# Tuning an antibody Fv against an AraC/XylS-type helix-turn-helix protein

The starting design is an antibody Fv lying across a mostly helical face of an HTH araC/xylS-type domain-containing protein from Bacillota. Every structure and binding outcome here is computed, not measured.

Target sequence: MLGEAVYIIQNQYSENLTLDDVARQVFISPYYLSHLFREELGVTFLEYLTRIRMEEAKRLLCDRSLTILDISARVGYEDPSYFSKVFKKNTGVSPNQYRK

Starting design: VH: EVQLVESGPALVKPTQTLTLTCSFSGFSLSDKYVGLSWIRQPPGKALEWLALIRVIPSDDYITYSSSLKTRLTISKDTSKSQVVLTMTNMDPVDTATYYCARTDSSVPGSGGAFDLWGRGTLVTVSS VL: QPVLTQPPSASGTPGQRVTISCSGSSSNIGYFYVSWYQQVPGTAPKLLIYGDDGRPSGVPDRFSGSKSATSASLAISGLQSEDEADYYCAAGDISGGNGGVFGGGTKLTVL

Structure prediction before any mutation:
């Protein structure tokens, strides 16, 4: 159950993905899915999604032909300023600093 | 329109393997909210869920009834719009009407509900 | 035995309100949506209620569903003779294959 939900997040993180949307894809209630994330992974759905997006952002930052705007969009953030804030919170440095 | 049709043998001998086919039309299993299940009903008895298949981008999501999982295999043939159930080591207690049923979770709260059913096919297991 | 417990039978007269219970646990009804099915003898089941209390298009509003903790209920108001059928509840279950579990069914007789 949780393994399928994690798999879906790993393949759909770039979309506007919500807890409810994942729960519908695995045919369970969002209450049960939220419970599984908390109890088995120790994080919320949003925290897990952010983790996946930040790992992919780190990988994309190695490609200097991609702008921060491009990377933000590819990992699922419409607002690159918000993306940069989340990235710095998660890694300690801004995306531009990270790619140096 | 939207249809599910079960097909397979009416009679199976004990120990043989049952193969059932669900032919579907009017919808796609490629939809991330759509799944297809097999459900059976012994004569005069309750419904029992057997297996679910749903297509996801890299592989199919498949689940089985925990009590029957060692005997069940579900697969799809997207080119034919078919889903196939195989059940090994049939026994007279497996005599039942076997249904193919769709779940469509595109509406919030509808996940796990079987919104479309085939007419069912009776399988008798007898020597 | 079925994981979800329903009374094996229920009855009422035309115009009355009848309720059918479905008793489960935290491993099924407590975490999963409940759906209800009507089965006229000799036919395939038909979805009656989804998502605890939702009605599909074409299902009269005299059918209603509800859930409390680990139990669910189907209510039929304004009972009609054509409501005579078997009724099944279903829900997902943590311990069983995630595809679902059914109640044992309730035979409704309209007197």
């Amino acid at each position: 159950m949780l393994g399928e939900a994690v798999y879906i997040i790993q393949n759909q993180y770039s979309e506007n993905l919500t807890l409810d949307d994942v729960a519908r894809q695995v045919f369970i209630s969002p209450y049960y899915l939220s419970h599984l994330f908390r109890e088995e992974l120790g994080v919320t759905f949003l925290e897990y999604l952010t983790r996946i997006r930040m790992e992919e952002a780190k990988r994309l930052l190695c490609d200097r032909s991609l702008t921060i705007l491009d990377i933000s969009a590819r990992v699922g953030y419409e607002d690159p300023s918000y993306f940069s804030k989340v990235f710095k919170k998660n890694t300690g440095v801004s995306p531009n600093q990270y790619r140096k | 329109e939207v249809q599910l049709v079960e097909s397979g043998p009416a009679l199976v001998k004990p120990t043989q393997t049952l193969t059932l086919t669900c032919s579907f039309s009017g919808f796609s299993l490629s939809d991330k909210y759509v799944g297809l299940s097999w459900i059976r009903q012994p004569p005069g008895k309750a419904l029992e869920w057997l297996a679910l298949i749903r297509v996801i981008p890299s592989d199919d999501y498949i689940t089985y009834s925990s009590s029957l999982k060692t005997r069940l295999t579900i697969s799809k043939d997207t080119s034919k719009s078919q889903v196939v159930l195989t059940m090994t080591n049939m026994d007279p207690v497996d005599t039942a009407t076997y249904y193919c049923a769709r779940t469509d979770s595109s509406v919030p709260g509808s996940g796990g509900a079987f919104d479309l059913w085939g007419r069912g096919t009776l399988v008798t297991v007898s020597s | 035995q079925p994981v979800l417990t329903q009374p094996p039978s229920a009855s009422g007269t035309p115009g009355q309100r009848v309720t059918i219970s479905c008793s489960g646990s935290s491993s099924n009804i407590g975490y999963f949506y409940v759906s209800w099915y009507q089965q006229v003898p000799g036919t395939a089941p038909k979805l009656l209620i989804y998502g605890d209390d939702g009605r599909p298009s074409g299902v009269p509003d005299r059918f209603s569903g509800s859930k409390s903790a680990t139990s669910a209920s189907l209510a039929i108001s304004g009972l009609q003779s054509e409501d005579e059928a078997d009724y099944y509840c279903a829900a997902g279950d943590i311990s069983g294959g995630n595809g679902g579990v059914f109640g044992g069914g309730t035979k409704l007789t309209v007197l």

Numbering runs sequentially along each chain. Heavy-chain CDR-H2 meets target E4, Y7 and F27, CDR-H1 faces the acidic E15 and D21, and CDR-H3 lies against R24 and F27. The light chain covers the target stretch from I28 to H35.

## Round 1: light-chain I94E

The predicted affinity of I94E comes out about even with the baseline, the best design so far. This CDR-L3 position rests against target Y32 as either isoleucine or glutamate, so the contact apparently needs no strongly hydrophobic residue. I94 stays.

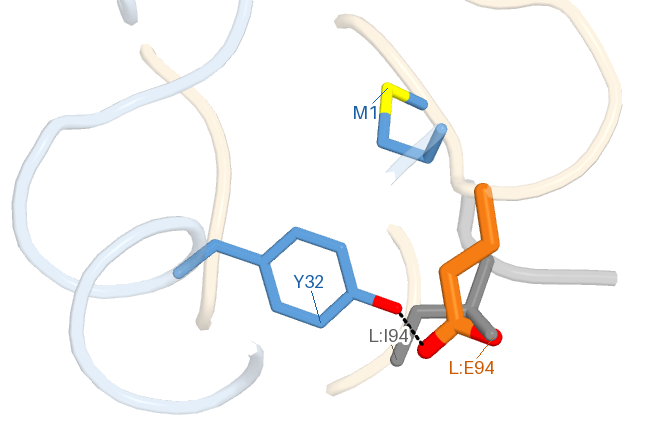
Light-chain I94E near target M1 and Y32, with the old side chain gray, the new one orange and target residues blue. Each close-up shows one of several predicted models, with close polar atoms joined by dashes; only those that persist from model to model count as bonds in the text.

## Round 2: heavy-chain Y33K

Y33K is predicted to be an affinity-reducing change. The CDR-H1 tyrosine hydrogen-bonds to target D21 and lies against R24 and Q25. Lysine could in principle pair with D21, but it lacks the flat ring, and the variant cannot be placed confidently on the target.

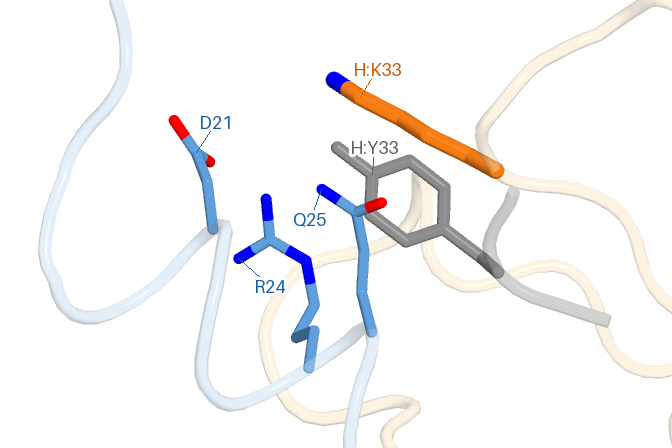
Heavy-chain Y33K with target D21, R24 and Q25.

## Round 3: heavy-chain Y33N

Y33N is expected to make the antibody a weaker binder. Again no reliable binding geometry emerges. With both a long cation and a short amide falling behind, the site probably favors tyrosine's combination of reach toward target D21 and broad packing surface. Y33 stays.

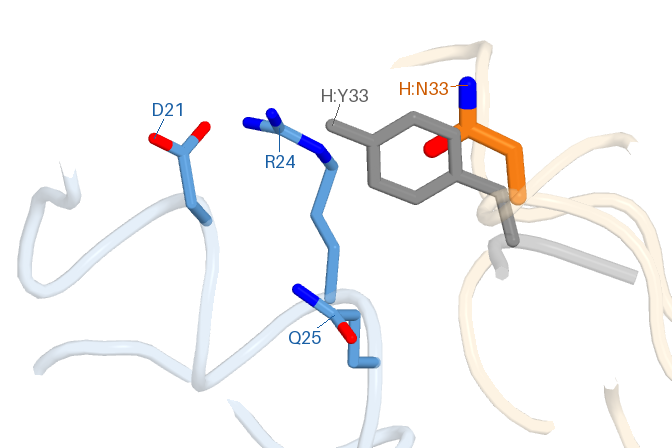
Heavy-chain Y33N with target D21, R24 and Q25.

## Round 4: heavy-chain I56M and Y61K

With I56M and Y61K, binding is expected to stay roughly level. In CDR-H2, position 56 shifts from target Y7 to E4 and I8, while K61 replaces a hydrogen bond to E4 with a salt bridge.

Heavy-chain R54 gains contact with target V26, but the hydrogen bonds to target D21 and Q25 disappear, as does heavy-chain L52's contact with F27. Gains and losses may cancel, and neither change is kept.

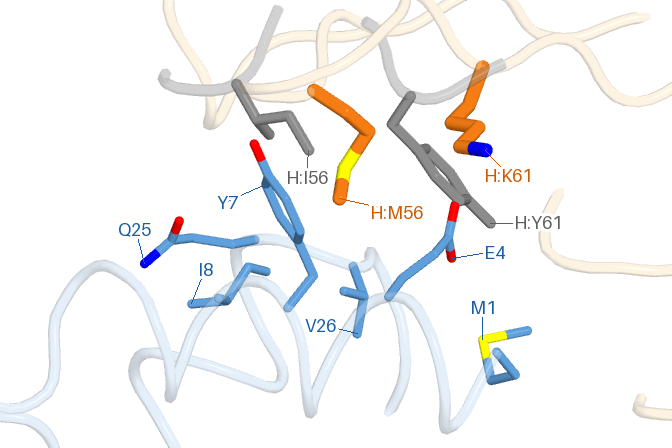
Heavy-chain I56M and Y61K with target E4, Y7 and I8.

## Round 5: heavy-chain S105F and light-chain F32M

Together, S105F and F32M underperform the baseline in predicted binding. The small CDR-H3 serine hydrogen-bonds to the backbone of target R24, and the CDR-L1 phenylalanine covers target I28 and Y32. The changes remove that hydroxyl and that ring, but the variant's placement is uncertain and neither can be blamed alone.

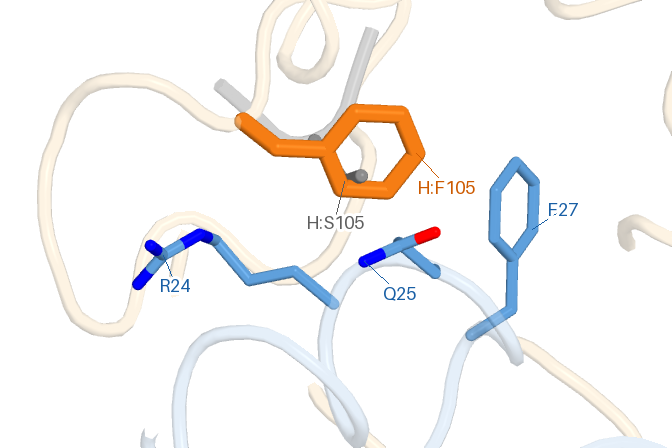
Heavy-chain S105F with target R24, Q25 and F27.

## Round 6: heavy-chain K32E and P108V

K32E with P108V reduces predicted binding. K32 forms salt bridges with target E15 and D21, whereas P108 only grazes D20 and R24. Repulsion from the acidic patch is a plausible cause, though the changes are not separated and the variant has no dependable pose.

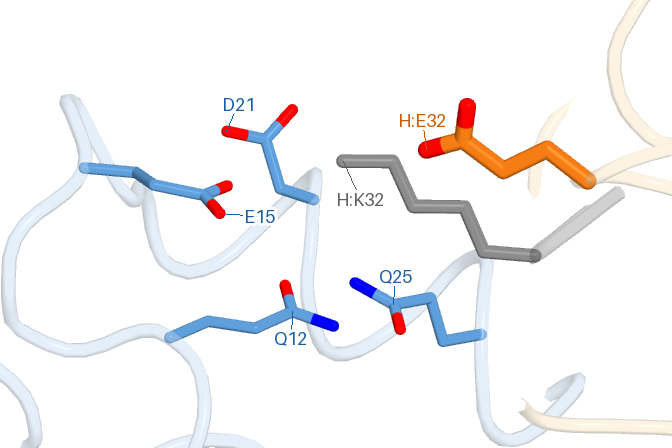
Heavy-chain K32E with target E15, D21 and Q25.

## Round 7: heavy-chain S58K

The computed affinity of S58K comes out about even. Serine hydrogen-bonds to target Y7, while lysine finds no lasting partner, and heavy-chain R54 loses its salt bridge to target E4. The contacts do not explain why these losses cost so little. S58 stays.

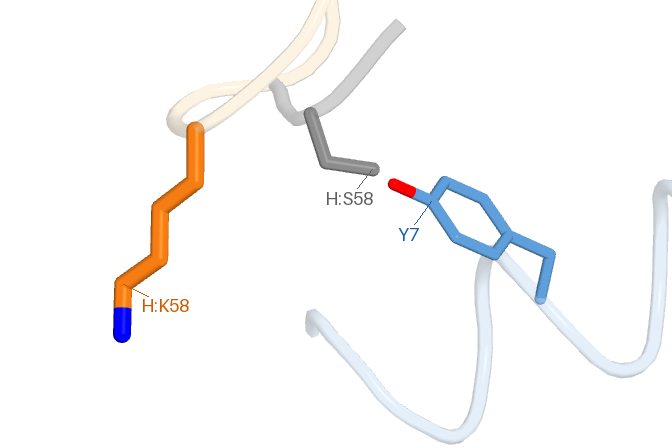
Heavy-chain S58K with target Y7.

## Round 8: heavy-chain V107G and light-chain Y33F

V107G with Y33F is predicted to lower affinity. Heavy-chain V107 only brushes target R24, and light-chain Y33 sits against S29 and P30. Glycine may loosen CDR-H3, or the tyrosine hydroxyl may matter. Without a trustworthy model of the complex, the cause remains open.

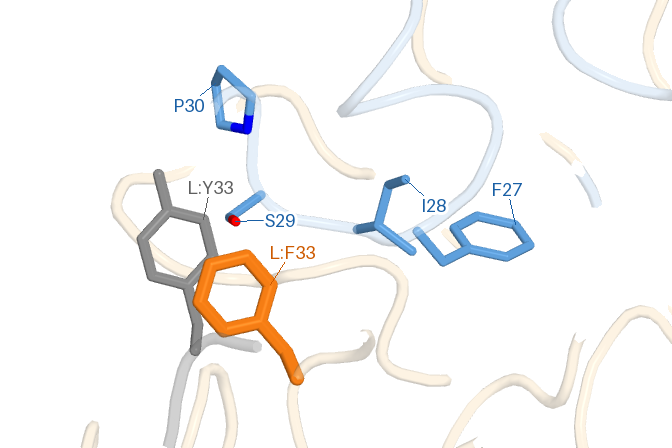
Light-chain Y33F with target S29 and P30.

## Round 9: heavy-chain P57V and V107P

P57V and V107P are predicted to make the antibody a far stronger binder. P57 has no stable target contact, but V57 reaches Y7, I8 and N11. Heavy-chain I56 moves from target Y7 to E4 and I8, and heavy-chain D59 gains a hydrogen bond to Y7 as S58 loses one.

P107 still only skims target R24, although it may stiffen CDR-H3. The contacts suggest a better fit of CDR-H2 along the helix, but the credit belongs to the pair, which becomes the baseline.

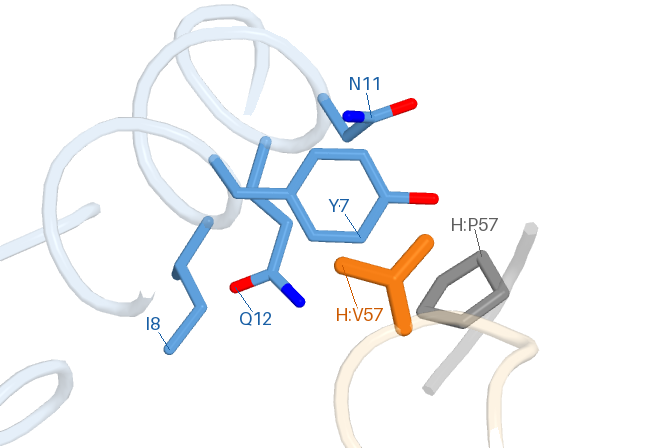
Heavy-chain P57V with target Y7, I8 and N11.

## Round 10: heavy-chain I56R

With I56R, binding is expected to fall sharply. Arginine gains a salt bridge to target E4 and touches Y7, but both it and heavy-chain V57 lose target I8, and D59 loses its hydrogen bond to Y7. A charge pair seems a poor substitute for snug hydrophobic packing here.

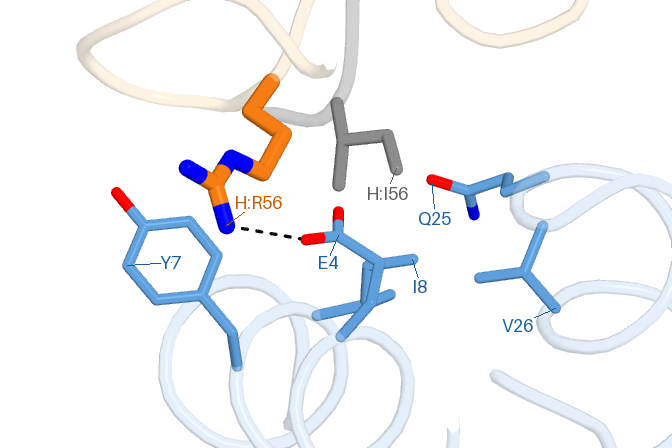
Heavy-chain I56R with target E4, Y7 and I8.

## Round 11: light-chain Y31F

Y31F roughly matches the baseline in predicted binding. Phenylalanine keeps the backbone hydrogen bond to target S29 and the packing against target Y31, Y32 and H35, losing only the hydrogen bond to H35. The hydroxyl looks dispensable, but the change is not adopted.

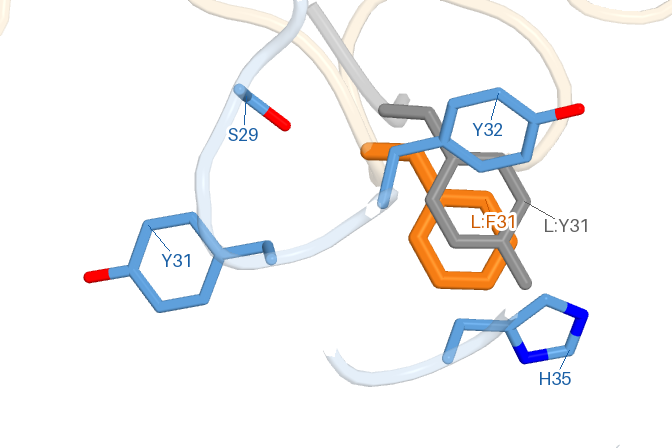
Light-chain Y31F with target S29, Y31, Y32 and H35.

## Round 12: heavy-chain R54Y

R54Y improves predicted binding. In the current baseline, arginine only leans on target F27. Tyrosine keeps that contact and also packs against and hydrogen-bonds to E4, so a ring with a polar tip seems to suit a spot between an aromatic residue and an acid.

Elsewhere, heavy-chain Y33 and I56 add packing against target D21 and Y7 respectively, and light-chain Y33 reaches target Y31, while heavy-chain V57 loses I8. R54Y joins the baseline.

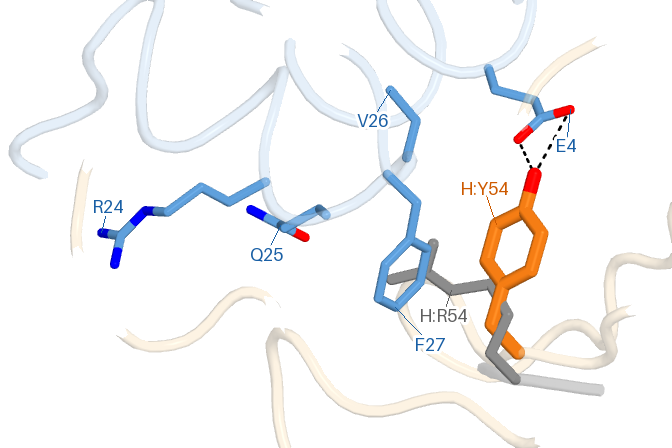
Heavy-chain R54Y with target E4, V26 and F27.

## Round 13: light-chain G97A and N98S

The modelled affinity of G97A with N98S comes out behind. In CDR-L3, N98 contacts target M1 and F27 and hydrogen-bonds to the V26 backbone. The shorter serine loses that bond and hardly reaches the others. Position 97 makes no steady contact either way, though alanine could alter the loop's shape.

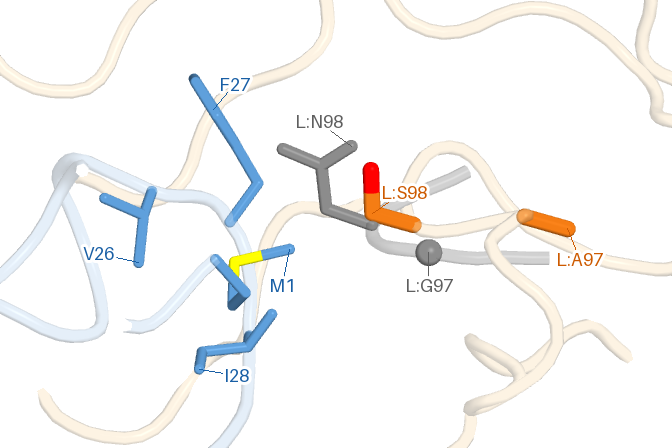
Light-chain G97A and N98S with target M1, V26 and F27.

## Round 14: light-chain Y31E and F32I

Y31E with F32I is computed to reduce affinity. Glutamate keeps only the backbone hydrogen bond to target S29, and isoleucine holds target Y32 but loses I28. Since phenylalanine is tolerated at light-chain position 31, lost aromatic packing is a likely cause, although either change could contribute.

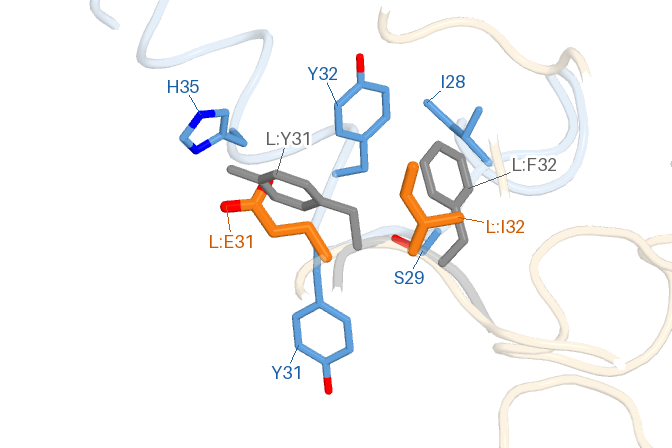
Light-chain Y31E and F32I with target I28, S29, Y31, Y32 and H35.

## Round 15: heavy-chain L52I and I56Y

L52I and I56Y are predicted to leave the antibody a far weaker binder. I52 loses leucine's contact with target F27, while Y56 still touches E4, Y7 and I8. Altered branching or extra bulk may spoil the fit, but the contacts alone do not explain so large a drop.

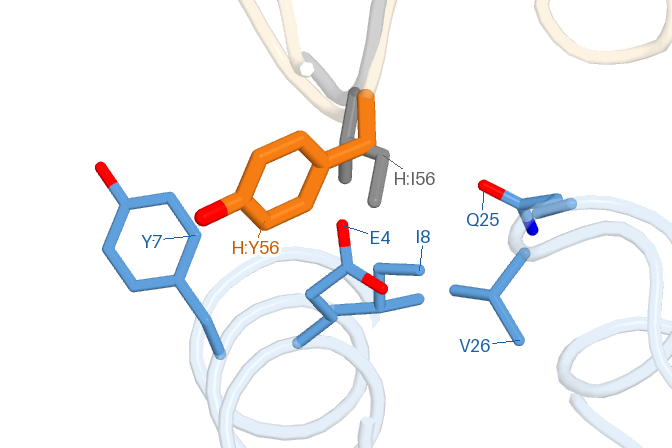
Heavy-chain I56Y with target E4, Y7 and I8.

## Round 16: heavy-chain S105N and P108Q

With S105N and P108Q, binding is expected to decrease. N105 keeps serine's contacts and adds a backbone hydrogen bond to target R24, which heavy-chain P107 now packs against, while Q108 loses proline's faint contacts. Farther away, heavy-chain K32 loses its salt bridge to target E15, and light-chain Y33 loses target Y31. Those losses may outweigh the local gains.

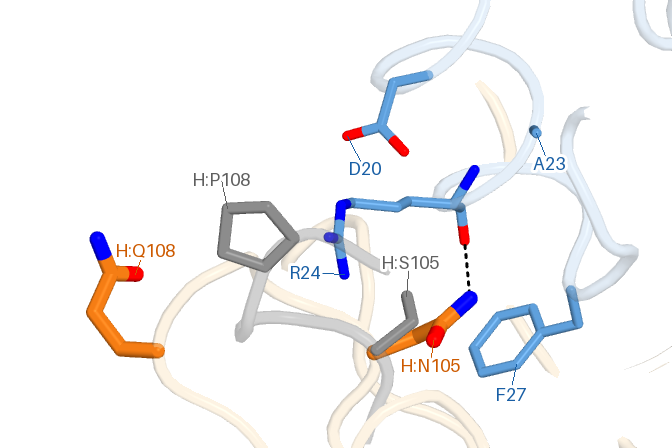
Heavy-chain S105N and P108Q with target D20, R24 and F27.

## Round 17: heavy-chain I56P

I56P falls far short of the baseline in predicted binding. Proline gives up the packing against target E4, Y7 and I8. Heavy-chain Y54 gains target V26, but heavy-chain Y33 loses D21 and D59 loses its bond to Y7. Proline's backbone constraint may disturb the fit beyond its own site.

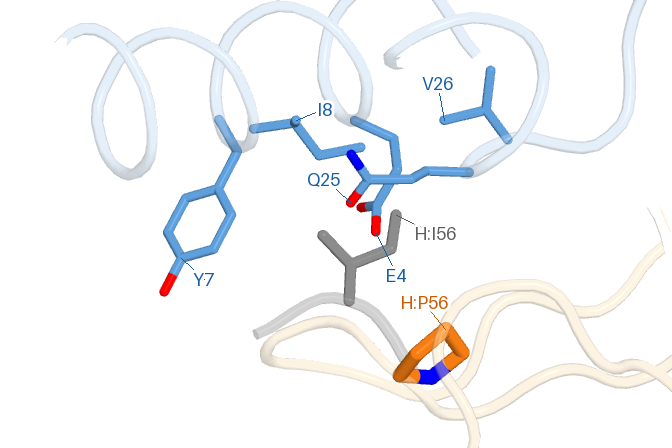
Heavy-chain I56P with target E4, Y7 and I8.

## Round 18: heavy-chain I56L and S106Y

I56L with S106Y greatly reduces predicted binding. Leucine changes the branching of the residue facing target E4, Y7 and I8, and tyrosine adds bulk where the S106 backbone bonds to target R24. The variant has no convincing bound arrangement, so the cause is unresolved.

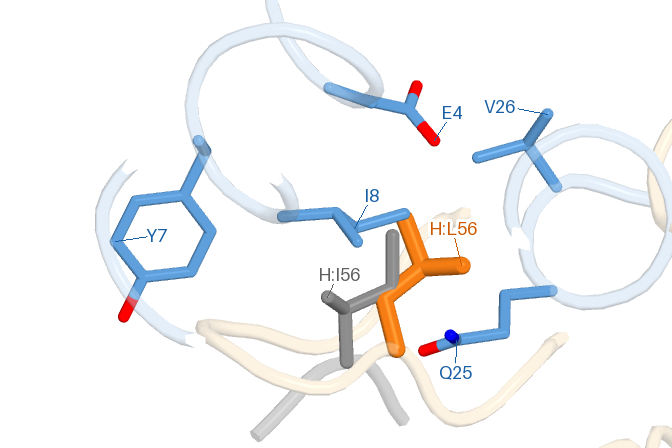
Heavy-chain I56L, laid onto the earlier design's pose, with target E4, Y7 and I8.

## The final design and what the target favors

The best design carries heavy-chain R54Y, P57V and V107P. It is predicted to bind far better than the start, with moderate confidence in the modelled interface.

Final design: VH: EVQLVESGPALVKPTQTLTLTCSFSGFSLSDKYVGLSWIRQPPGKALEWLALIYVIVSDDYITYSSSLKTRLTISKDTSKSQVVLTMTNMDPVDTATYYCARTDSSPPGSGGAFDLWGRGTLVTVSS VL: QPVLTQPPSASGTPGQRVTISCSGSSSNIGYFYVSWYQQVPGTAPKLLIYGDDGRPSGVPDRFSGSKSATSASLAISGLQSEDEADYYCAAGDISGGNGGVFGGGTKLTVL

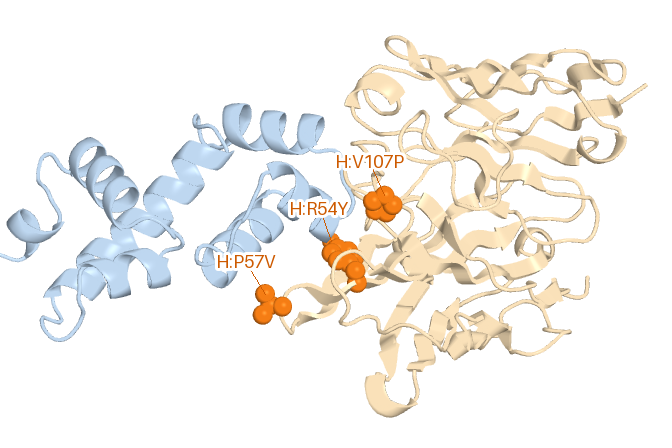
The final complex, with the target pale blue, the binder pale orange and side chains that differ from the start as orange spheres.

Along target E4, Y7, I8 and N11, the predictions favor compact hydrophobic residues: heavy-chain I56 and V57, the latter tested only together with P107. Target F27 is best met by heavy-chain L52, Y54, T103 and S105 plus light-chain N98, with Y54 also bonding to E4. The patch around target E15 and D21 appears to suit a positive heavy-chain K32 and a tyrosine at heavy-chain 33. From target I28 to H35, the models favor aromatic rings at light-chain 31 to 33.

Light-chain I94E and Y31F and heavy-chain S58K look tolerated where tested. The predictions argue against replacing heavy-chain Y33 with lysine or asparagine and, from paired changes only, against reversing heavy-chain K32's charge, shortening light-chain N98 or removing the CDR-L1 rings. Above all, they favor keeping heavy-chain I56. Methionine breaks even in a pair on the starting design, but every later variant that replaces this isoleucine is predicted to bind far worse.